# A nanobody against a DUF951 domain-containing protein from Bacillota

The nanobody covers a mixed surface on this DUF951 protein: a patch of strands, a loop beside them, and a helix that runs into the lysine- and glutamate-rich C-terminal tail. Every structure here is a prediction, and every change in binding is a computer model's assessment of that structure, not a measurement.

Target sequence: MEYDLNQVVRMKKPHPCGANLWKIIRLGADIRIKCLNCGRSVMIPRAKFEKRVKKILSQDEIDQGLSELKEKN

Starting nanobody: QVQLVESGGGSVQAGGSLRLSCAASGNISSIRTMGWFRQAPGKEREGVAALNTRKGTTYYADSVKGRFTVSLDNAKNTVYLQMNSLKPEDTALYYCAASSIGLTSLRLWAIIADYWGQGTQVTVSA

Backbone model:
Amino acid sequence: MEYDLNQVVRMKKPHPCGANLWKIIRLGADIRIKCLNCGRSVMIPRAKFEKRVKKILSQDEIDQGLSELKEKN
Amino acid sequence: QVQLVESGGGSVQAGGSLRLSCAASGNISSIRTMGWFRQAPGKEREGVAALNTRKGTTYYADSVKGRFTVSLDNAKNTVYLQMNSLKPEDTALYYCAASSIGLTSLRLWAIIADYWGQGTQVTVSA
């Protein structure tokens, strides 16, 4: 599966902060993703990242996910 | 890649006005938010104002509401910050920023910003 910078994904396991919106901020042999709720990032080996991605989000899904974060805060 | 270049900073007396500009170039078709941060010496960088480029919605920090206006010139790919009624506490290095994510609240501005300019200094004397 091919991934691009700035795509937003859901991972199979959400971040401990409770959110599951991750922006791809670095591509390569390792993938860096940033949680859009708390801003923390993690680096994951590409093979593990590809196994752990649940869904690549459309723009509408990103907008809705971000709006839900605002409502909880 | 996106490049951002700020201009328009300077020194003014309290009560004065300045207009900052930020020109975007490169792969700008993906940009969905543009706006401004500032950082005073010894303080954390803070979001000042931002504009969702698709919806036209604007967002402001409480400290600048009513005094600052963010706007976009689509033809020039340039975002502006009109700063009126300036106070000494507005003194800071002002950064232009951009994101591929459409902003939905000011809290998220610091989290989603991906591209940054070098900053332009604004100094407001009493």

Residues are numbered sequentially along each chain, not by an antibody scheme. At the start, the binder's CDR3 reaches target N6, K23 and K34 on the strands, L36 to G39 around the loop, L66 on the helix and K70 in the tail, while CDR1 meets target Q59. All substitutions are in the binder, and each variant is compared with the parent sequence, meaning the best design up to that point.

## Variant 1: S99N

S99, in CDR3, only grazes target K23. Replacing it with asparagine is predicted to be severely damaging, and the model cannot place the nanobody reliably. So slight a contact does not explain this, though the loop may need a small residue here.

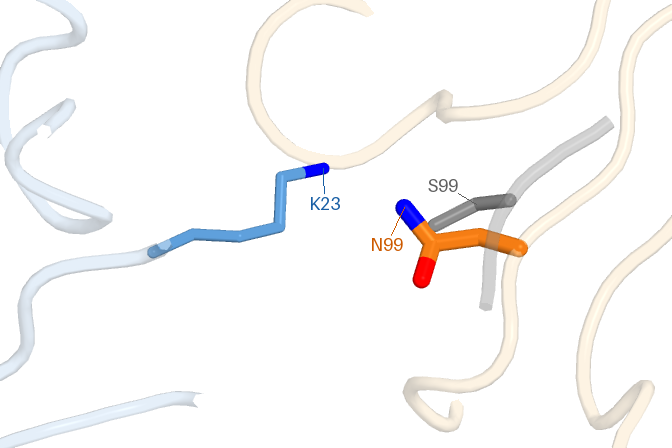
S99N beside target K23, with the old side chain gray, the new one orange and target residues blue. Dashes in these pictures mark polar contacts in a single prediction; a bond that most other predictions lack is treated as absent in the text.

## Variant 2: G102I and L108Y

In CDR3, G102 lightly brushes target Q59 and L66, and L108 brushes L36 and L66. The double variant is a far poorer predicted binder, with no dependable binding geometry. Both substitutions add bulk near the helix, and either could crowd it.

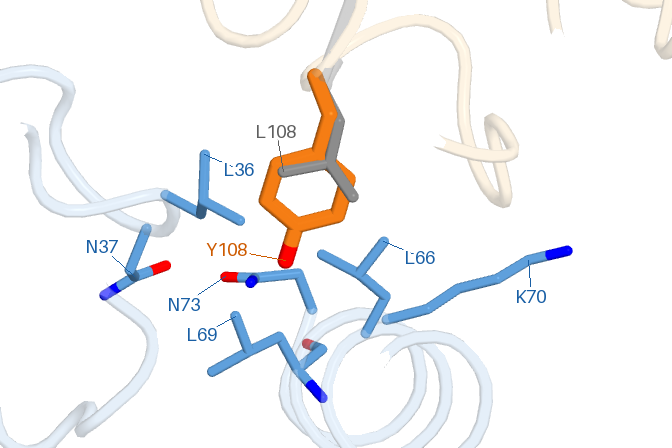
L108Y with target L36, N37, L66, L69, K70 and N73.

## Variant 3: R32Y, G102S and I111H

R32 in CDR1 rests against target Q59, and G102 lies near Q59 and L66. I111 in CDR3 makes a backbone hydrogen bond to target K34 and packs against L36, C38 and G39. The calculation disfavors the combination and leaves the docking uncertain. Polar histidine may suit that largely nonpolar patch poorly, but its effect is not isolated.

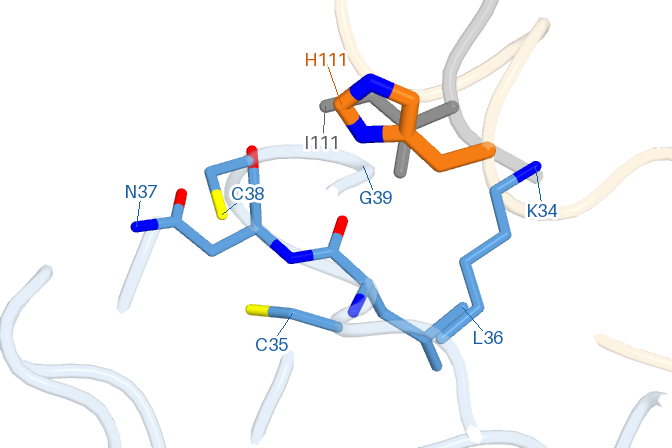
I111H alongside target residues K34 to G39.

## Variant 4: D114Q and Y115R

At the end of CDR3, D114 forms a salt bridge with target K23 and Y115 hydrogen-bonds to target N6. These substitutions are predicted to destabilize the complex greatly, and no trustworthy arrangement emerges. Removing a negative charge and adding a positive one near a lysine is a plausible cause.

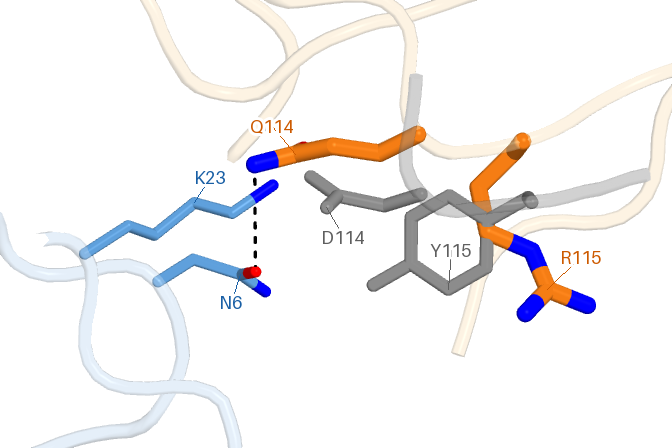
D114Q and Y115R with target N6 and K23.

## Variant 5: S99Q and S105Y

S99 sits at the edge of target K23, while S105, also in CDR3, lies against target K70. The pair is strongly disfavored by the calculation, which finds no convincing fit. A larger amide at 99 may again be the problem, though the tyrosine could contribute.

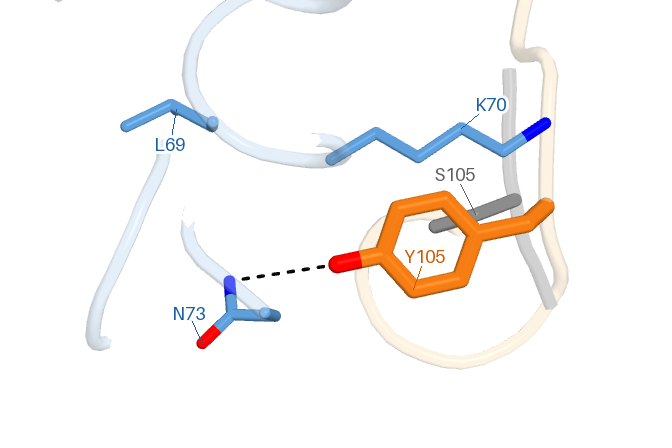
S105Y near target L69, K70 and N73.

## Variant 6: I101F and R107S

Within CDR3, I101 packs against target K23, and R107 hydrogen-bonds to target N37, including its backbone. This variant is a much poorer predicted binder, and its position on the target is unresolved. Serine is probably too short to replace arginine's bonds, and phenylalanine may fit the strands less well.

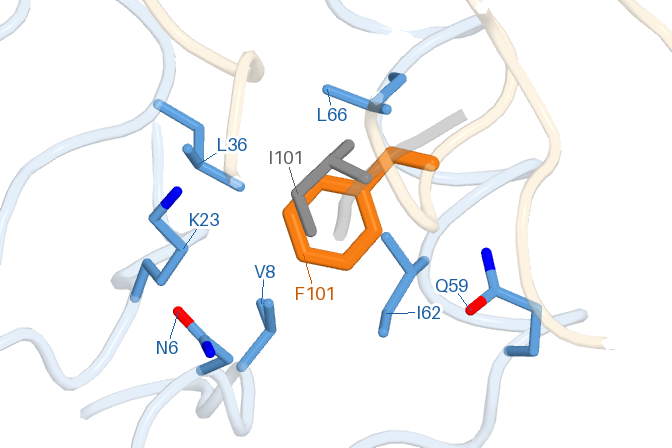
I101F among target N6, V8, K23, L36, Q59, I62 and L66.

## Variant 7: I101W, R107L and A113L

Here I101, against target K23, and R107, bonded to target N37, change along with A113, a CDR3 residue with no lasting target contact. The result is predicted to be highly damaging, with no reliable complex to inspect. Leucine's side chain cannot hydrogen-bond and tryptophan needs much more room, so several causes are possible.

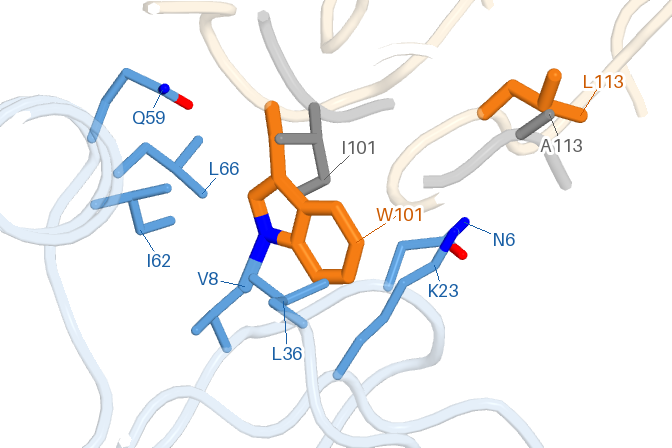
I101W and A113L with target N6, V8, K23, L36, Q59, I62 and L66.

## Variant 8: R107Q

This substitution changes only the arginine that bonds to target N37. It is predicted to destabilize the complex. Q107 holds no stable contact, and binder I111 loses its packing against target C38. Polarity alone seems insufficient, so arginine's reach and multiple hydrogen-bond donors probably matter.

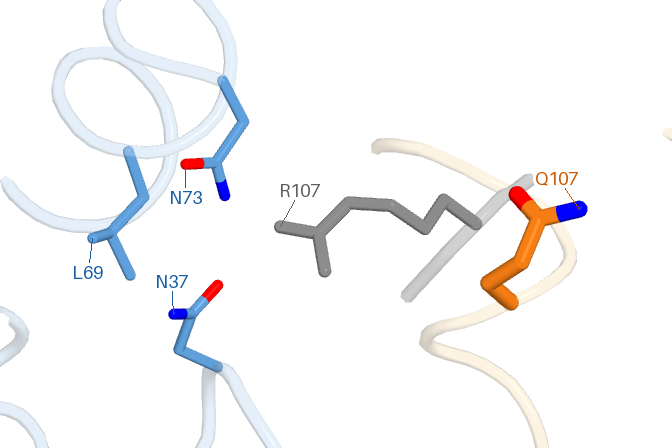
R107Q with target N37, L69 and N73.

## Variant 9: S105I

S105, lying against target K70, becomes isoleucine. The substitution is predicted to be advantageous and enters the parent sequence. I105 packs against both K70 and E71, and binder R107 gains hydrogen bonds to their backbones. Binder T104 loses its backbone bond to K70 but gains contact with target S67. Isoleucine probably gives the aliphatic parts of the tail's side chains a surface to rest on, settling the tail near R107.

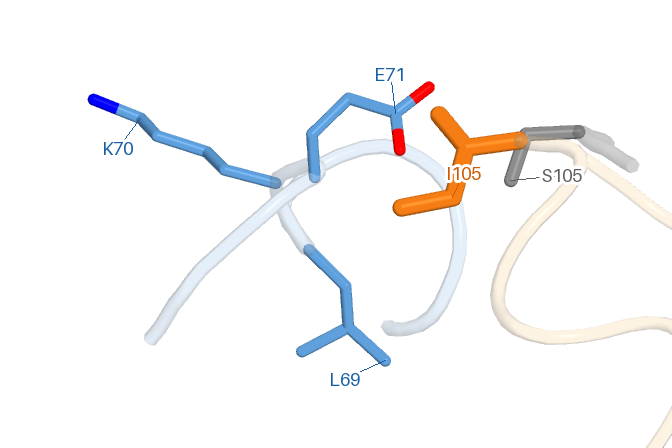
S105I beside target L69, K70 and E71.

## Variant 10: K55L, S100T and T104L

K55 in CDR2 has no persistent target contact. In this parent's CDR3, S100 just reaches target N6 and K23, while T104 hydrogen-bonds to the backbone of L66 and packs against L66 and S67. The calculation disfavors this set. L55 stays out of contact and T100 skims N6 and Q59. L104 keeps the packing but not the hydrogen bond, and binder R107 loses its hold on target K70 and E71, suggesting a loosened tail.

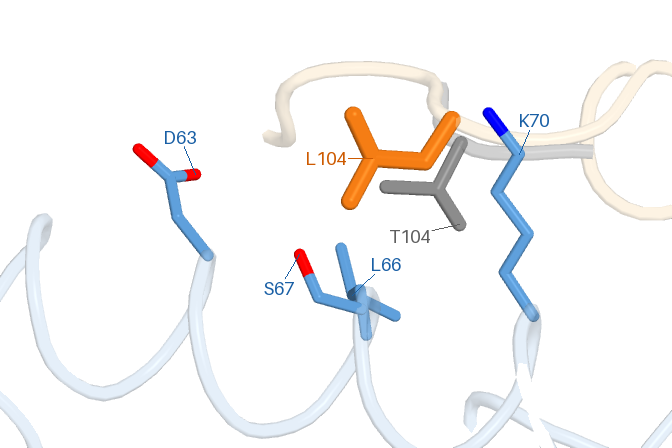
T104L with target D63, L66, S67 and K70.

## Variant 11: S100T and L106W

S100 makes only glancing contact with target N6 and K23, as L106 in CDR3 does with target E71. The variant is a better predicted binder, and both substitutions are carried forward. T100 now packs against N6 and binder Y115 regains its hydrogen bond there, while T104 loses contact with target S67. W106 has no consistent contact. Threonine's extra methyl may firm up the strand contact, but the credit cannot be divided.

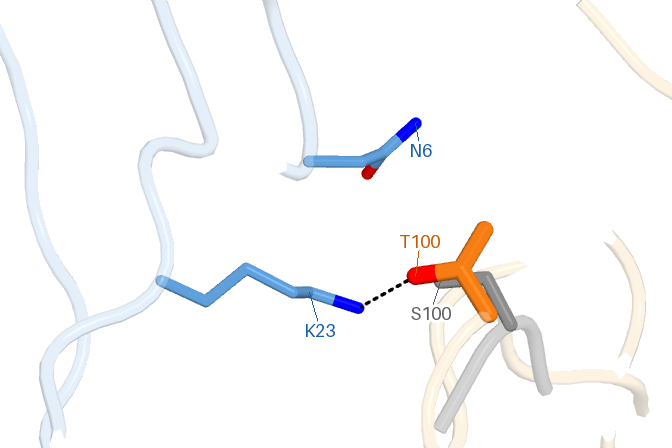
S100T next to target N6 and K23.

## Variant 12: I105V, R107G and I111L

I105 packs along target L69 to E71. R107 bonds to N37 and the backbones of K70 and E71, and lies against E71 to N73. I111 bonds through its backbone to K34 and covers L36, C38 and G39. Changing all three is predicted to be very damaging, and no credible docking remains. Losing arginine's whole side chain is the likeliest cause, although the two conservative changes may add to it.

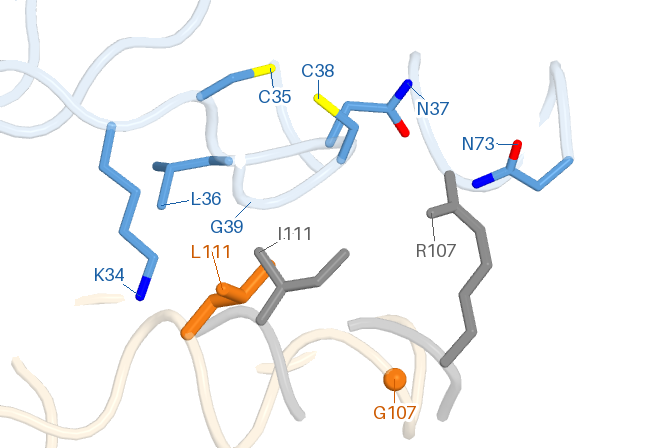
I111L and R107G with target K34 to G39 and N73.

## Variant 13: R32T and M34V

In CDR1, R32 packs against and hydrogen-bonds to target Q59, whereas M34 makes no regular contact. The pair is predicted to be tolerated, with essentially no change, and is not adopted. Neither new residue engages the target, but binder R54 in CDR2 picks up Q59 and forms a salt bridge with target D63. That may offset the lost contacts, which include binder I101 with target L66 and Y115 with N6.

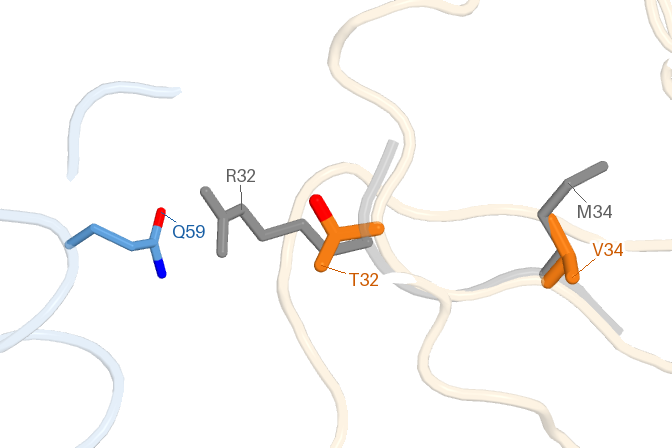
R32T and M34V with target Q59.

## Variant 14: I101Y, T104K and R107T

I101 now packs against target K23, L36 and L66. T104 bonds to the backbone of L66, and R107 links target N37 to the tail. The calculation heavily disfavors this variant and cannot settle on a binding mode. All three positions make substantial contacts, so the loss cannot be assigned to one.

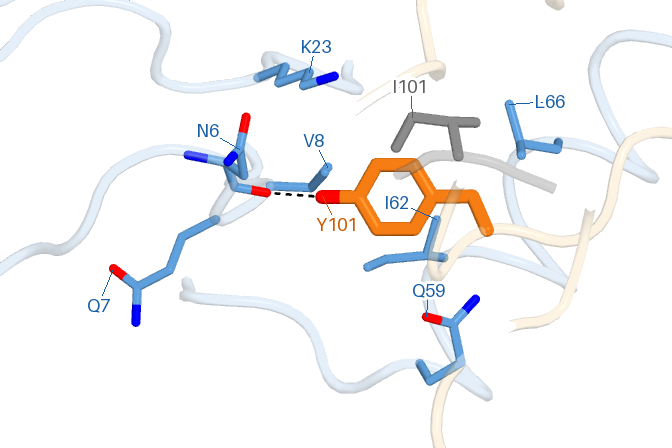
I101Y with target N6, Q7, V8, K23, Q59, I62 and L66.

## Variant 15: T104L

T104, which packs against target L66 and hydrogen-bonds to its backbone, is now changed alone. Leucine is predicted to destabilize the complex severely. L104 makes no sustained contact, binder R107 loses its bond to the N37 backbone, and R32 leaves target Q59. New contacts from binder L103 to target L66 and L108 to N37 do not compensate. Both leucine variants lose the L66 hydrogen bond, suggesting that threonine's hydroxyl helps position the loop.

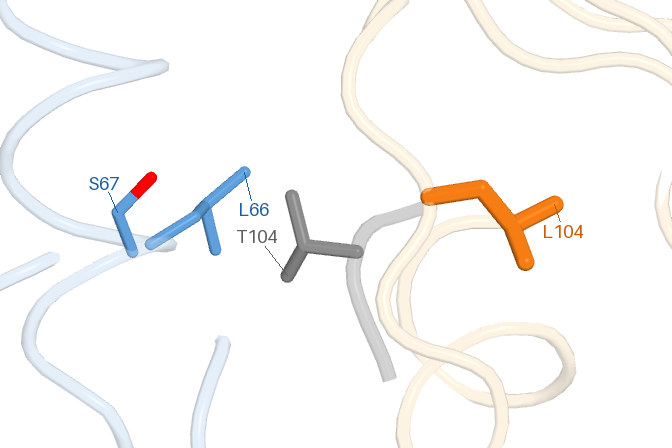
T104L beside target L66 and S67.

## Variant 16: I101Y

I101 nestles among target K23, L36 and L66. With tyrosine here, the nanobody is a poorer predicted binder. Y101 keeps K23 and L66 and reaches V8 and I62, but gives up L36. Binder T104 and L108 gain contacts with target S67 and N37, yet T100 and Y115 lose N6, and R32 loses Q59. The ring probably displaces its neighbors, consistent with the earlier variants carrying aromatics here.

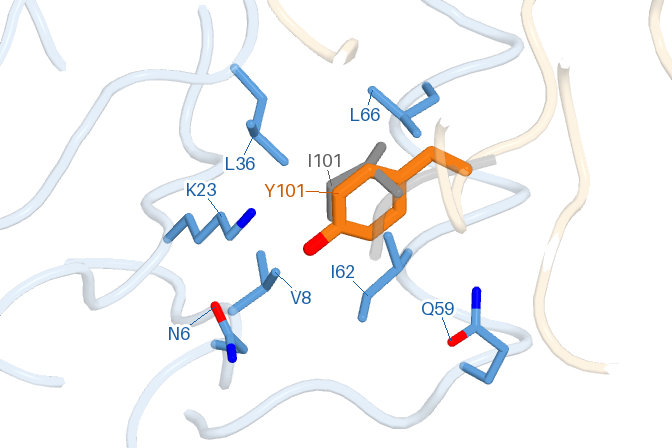
I101Y among target N6, V8, K23, L36, Q59, I62 and L66.

## Variant 17: R32Y

R32, with its packing and hydrogen bond to target Q59, becomes tyrosine. The calculation is indifferent, and the parent sequence stays. Y32 keeps the packing without the bond, and binder Y115 loses its bond to target N6. Neither bond appears essential, and variant 3 probably suffered from its other substitutions.

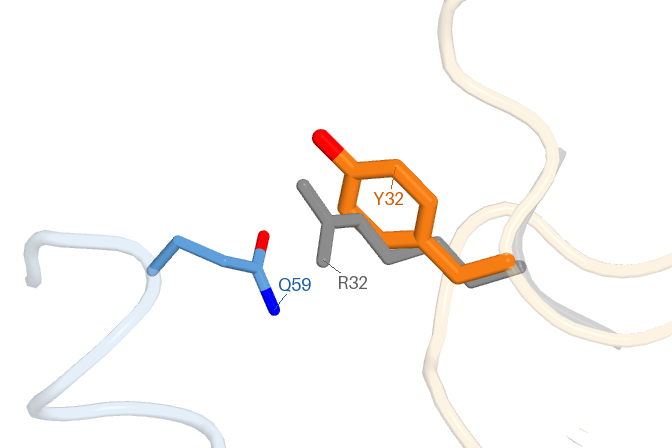
R32Y next to target Q59.

## Variant 18: R32L, M34V and A113T

Of these residues, only R32 steadily contacts the target, at Q59. Together the substitutions are predicted to stabilize the complex, and all three join the parent sequence. L32 hardly reaches Q59, and V34 and T113 stay off the interface. Binder R54 again packs against Q59 and pairs with target D63, while binder I101, I111 and Y115 lose contact with target L66, G39 and N6, respectively. Variant 13 gains the same salt bridge without predicted benefit, so the contacts do not explain the improvement.

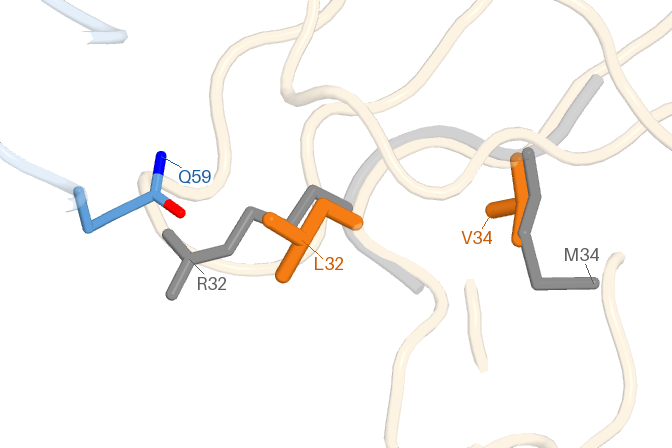
R32L and M34V with target Q59.

## Variant 19: T104W and L108Y

T104 holds target L66 by packing and a hydrogen bond to its backbone, and L108 rests on target L69. The two aromatics are strongly disfavored by the calculation. W104 retains both L66 interactions and adds L69, while Y108 keeps L69 and hydrogen-bonds to N37. However, binder R107 loses its bond to the N37 backbone, I105 loses L69, and R54 loses Q59. The rings seem to compete with established contacts.

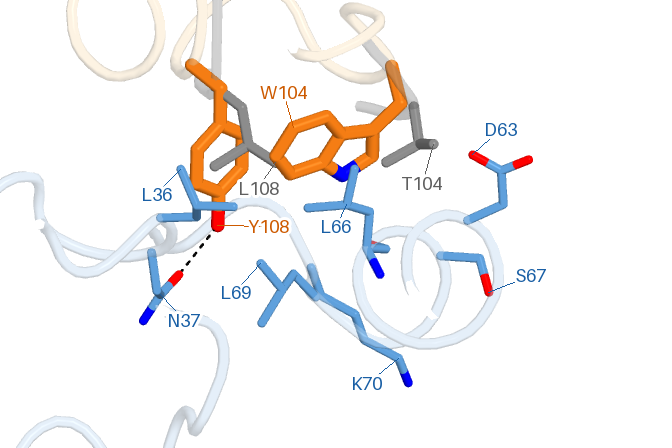
L108Y and T104W with target L36, N37, D63, L66, S67, L69 and K70.

## The resulting design

The best design is variant 18, which carries R32L, M34V, S100T, S105I, L106W and A113T. It is a far better predicted binder than the starting nanobody, and its interface is modelled with confidence.

Final sequence: QVQLVESGGGSVQAGGSLRLSCAASGNISSILTVGWFRQAPGKEREGVAALNTRKGTTYYADSVKGRFTVSLDNAKNTVYLQMNSLKPEDTALYYCAASTIGLTIWRLWAIITDYWGQGTQVTVSA

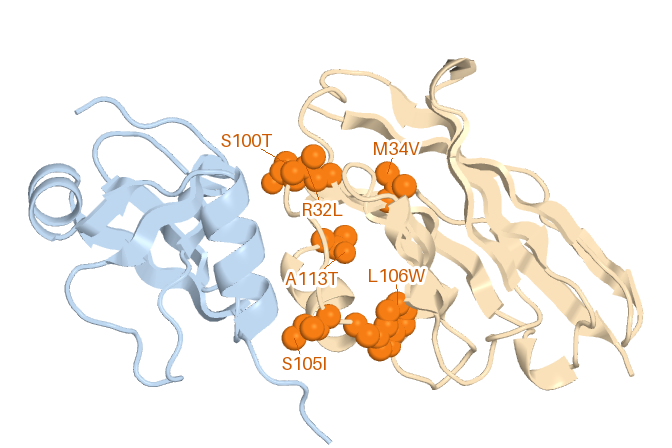
The whole final complex, with the target pale blue, the binder pale orange and side chains that differ from the start as orange spheres.

## What this target wants

The predictions favor a CDR3 that ties the target's loop to its helix and tail. Arginine at binder position 107 bridges target N37 and K70 to K72, and every variant replacing it fares worse. Threonine at 104 offers a compact hydrogen-bonding partner for the L66 backbone, and isoleucine at 105 gives L69 and E71 a nonpolar surface.

Around the strands, the calculation prefers isoleucine at 101, against target K23 and L36. The best design also has I111 against L36 and C38 with a backbone bond to K34, T100 against N6 and bonded to K23, and D114 pairing with K23, although none of these is tested alone. Binder R54 adds a salt bridge to target D63, while position 32 accepts varied side chains.

The predictions argue against enlarging S99, placing aromatics at 101 and putting bulky residues at 104. Enlarging G102 or L108, or removing the charge at 114, also looks risky, though that evidence comes only from combined substitutions. In these models, extra contacts from a large side chain tend not to repay the existing ones it disturbs.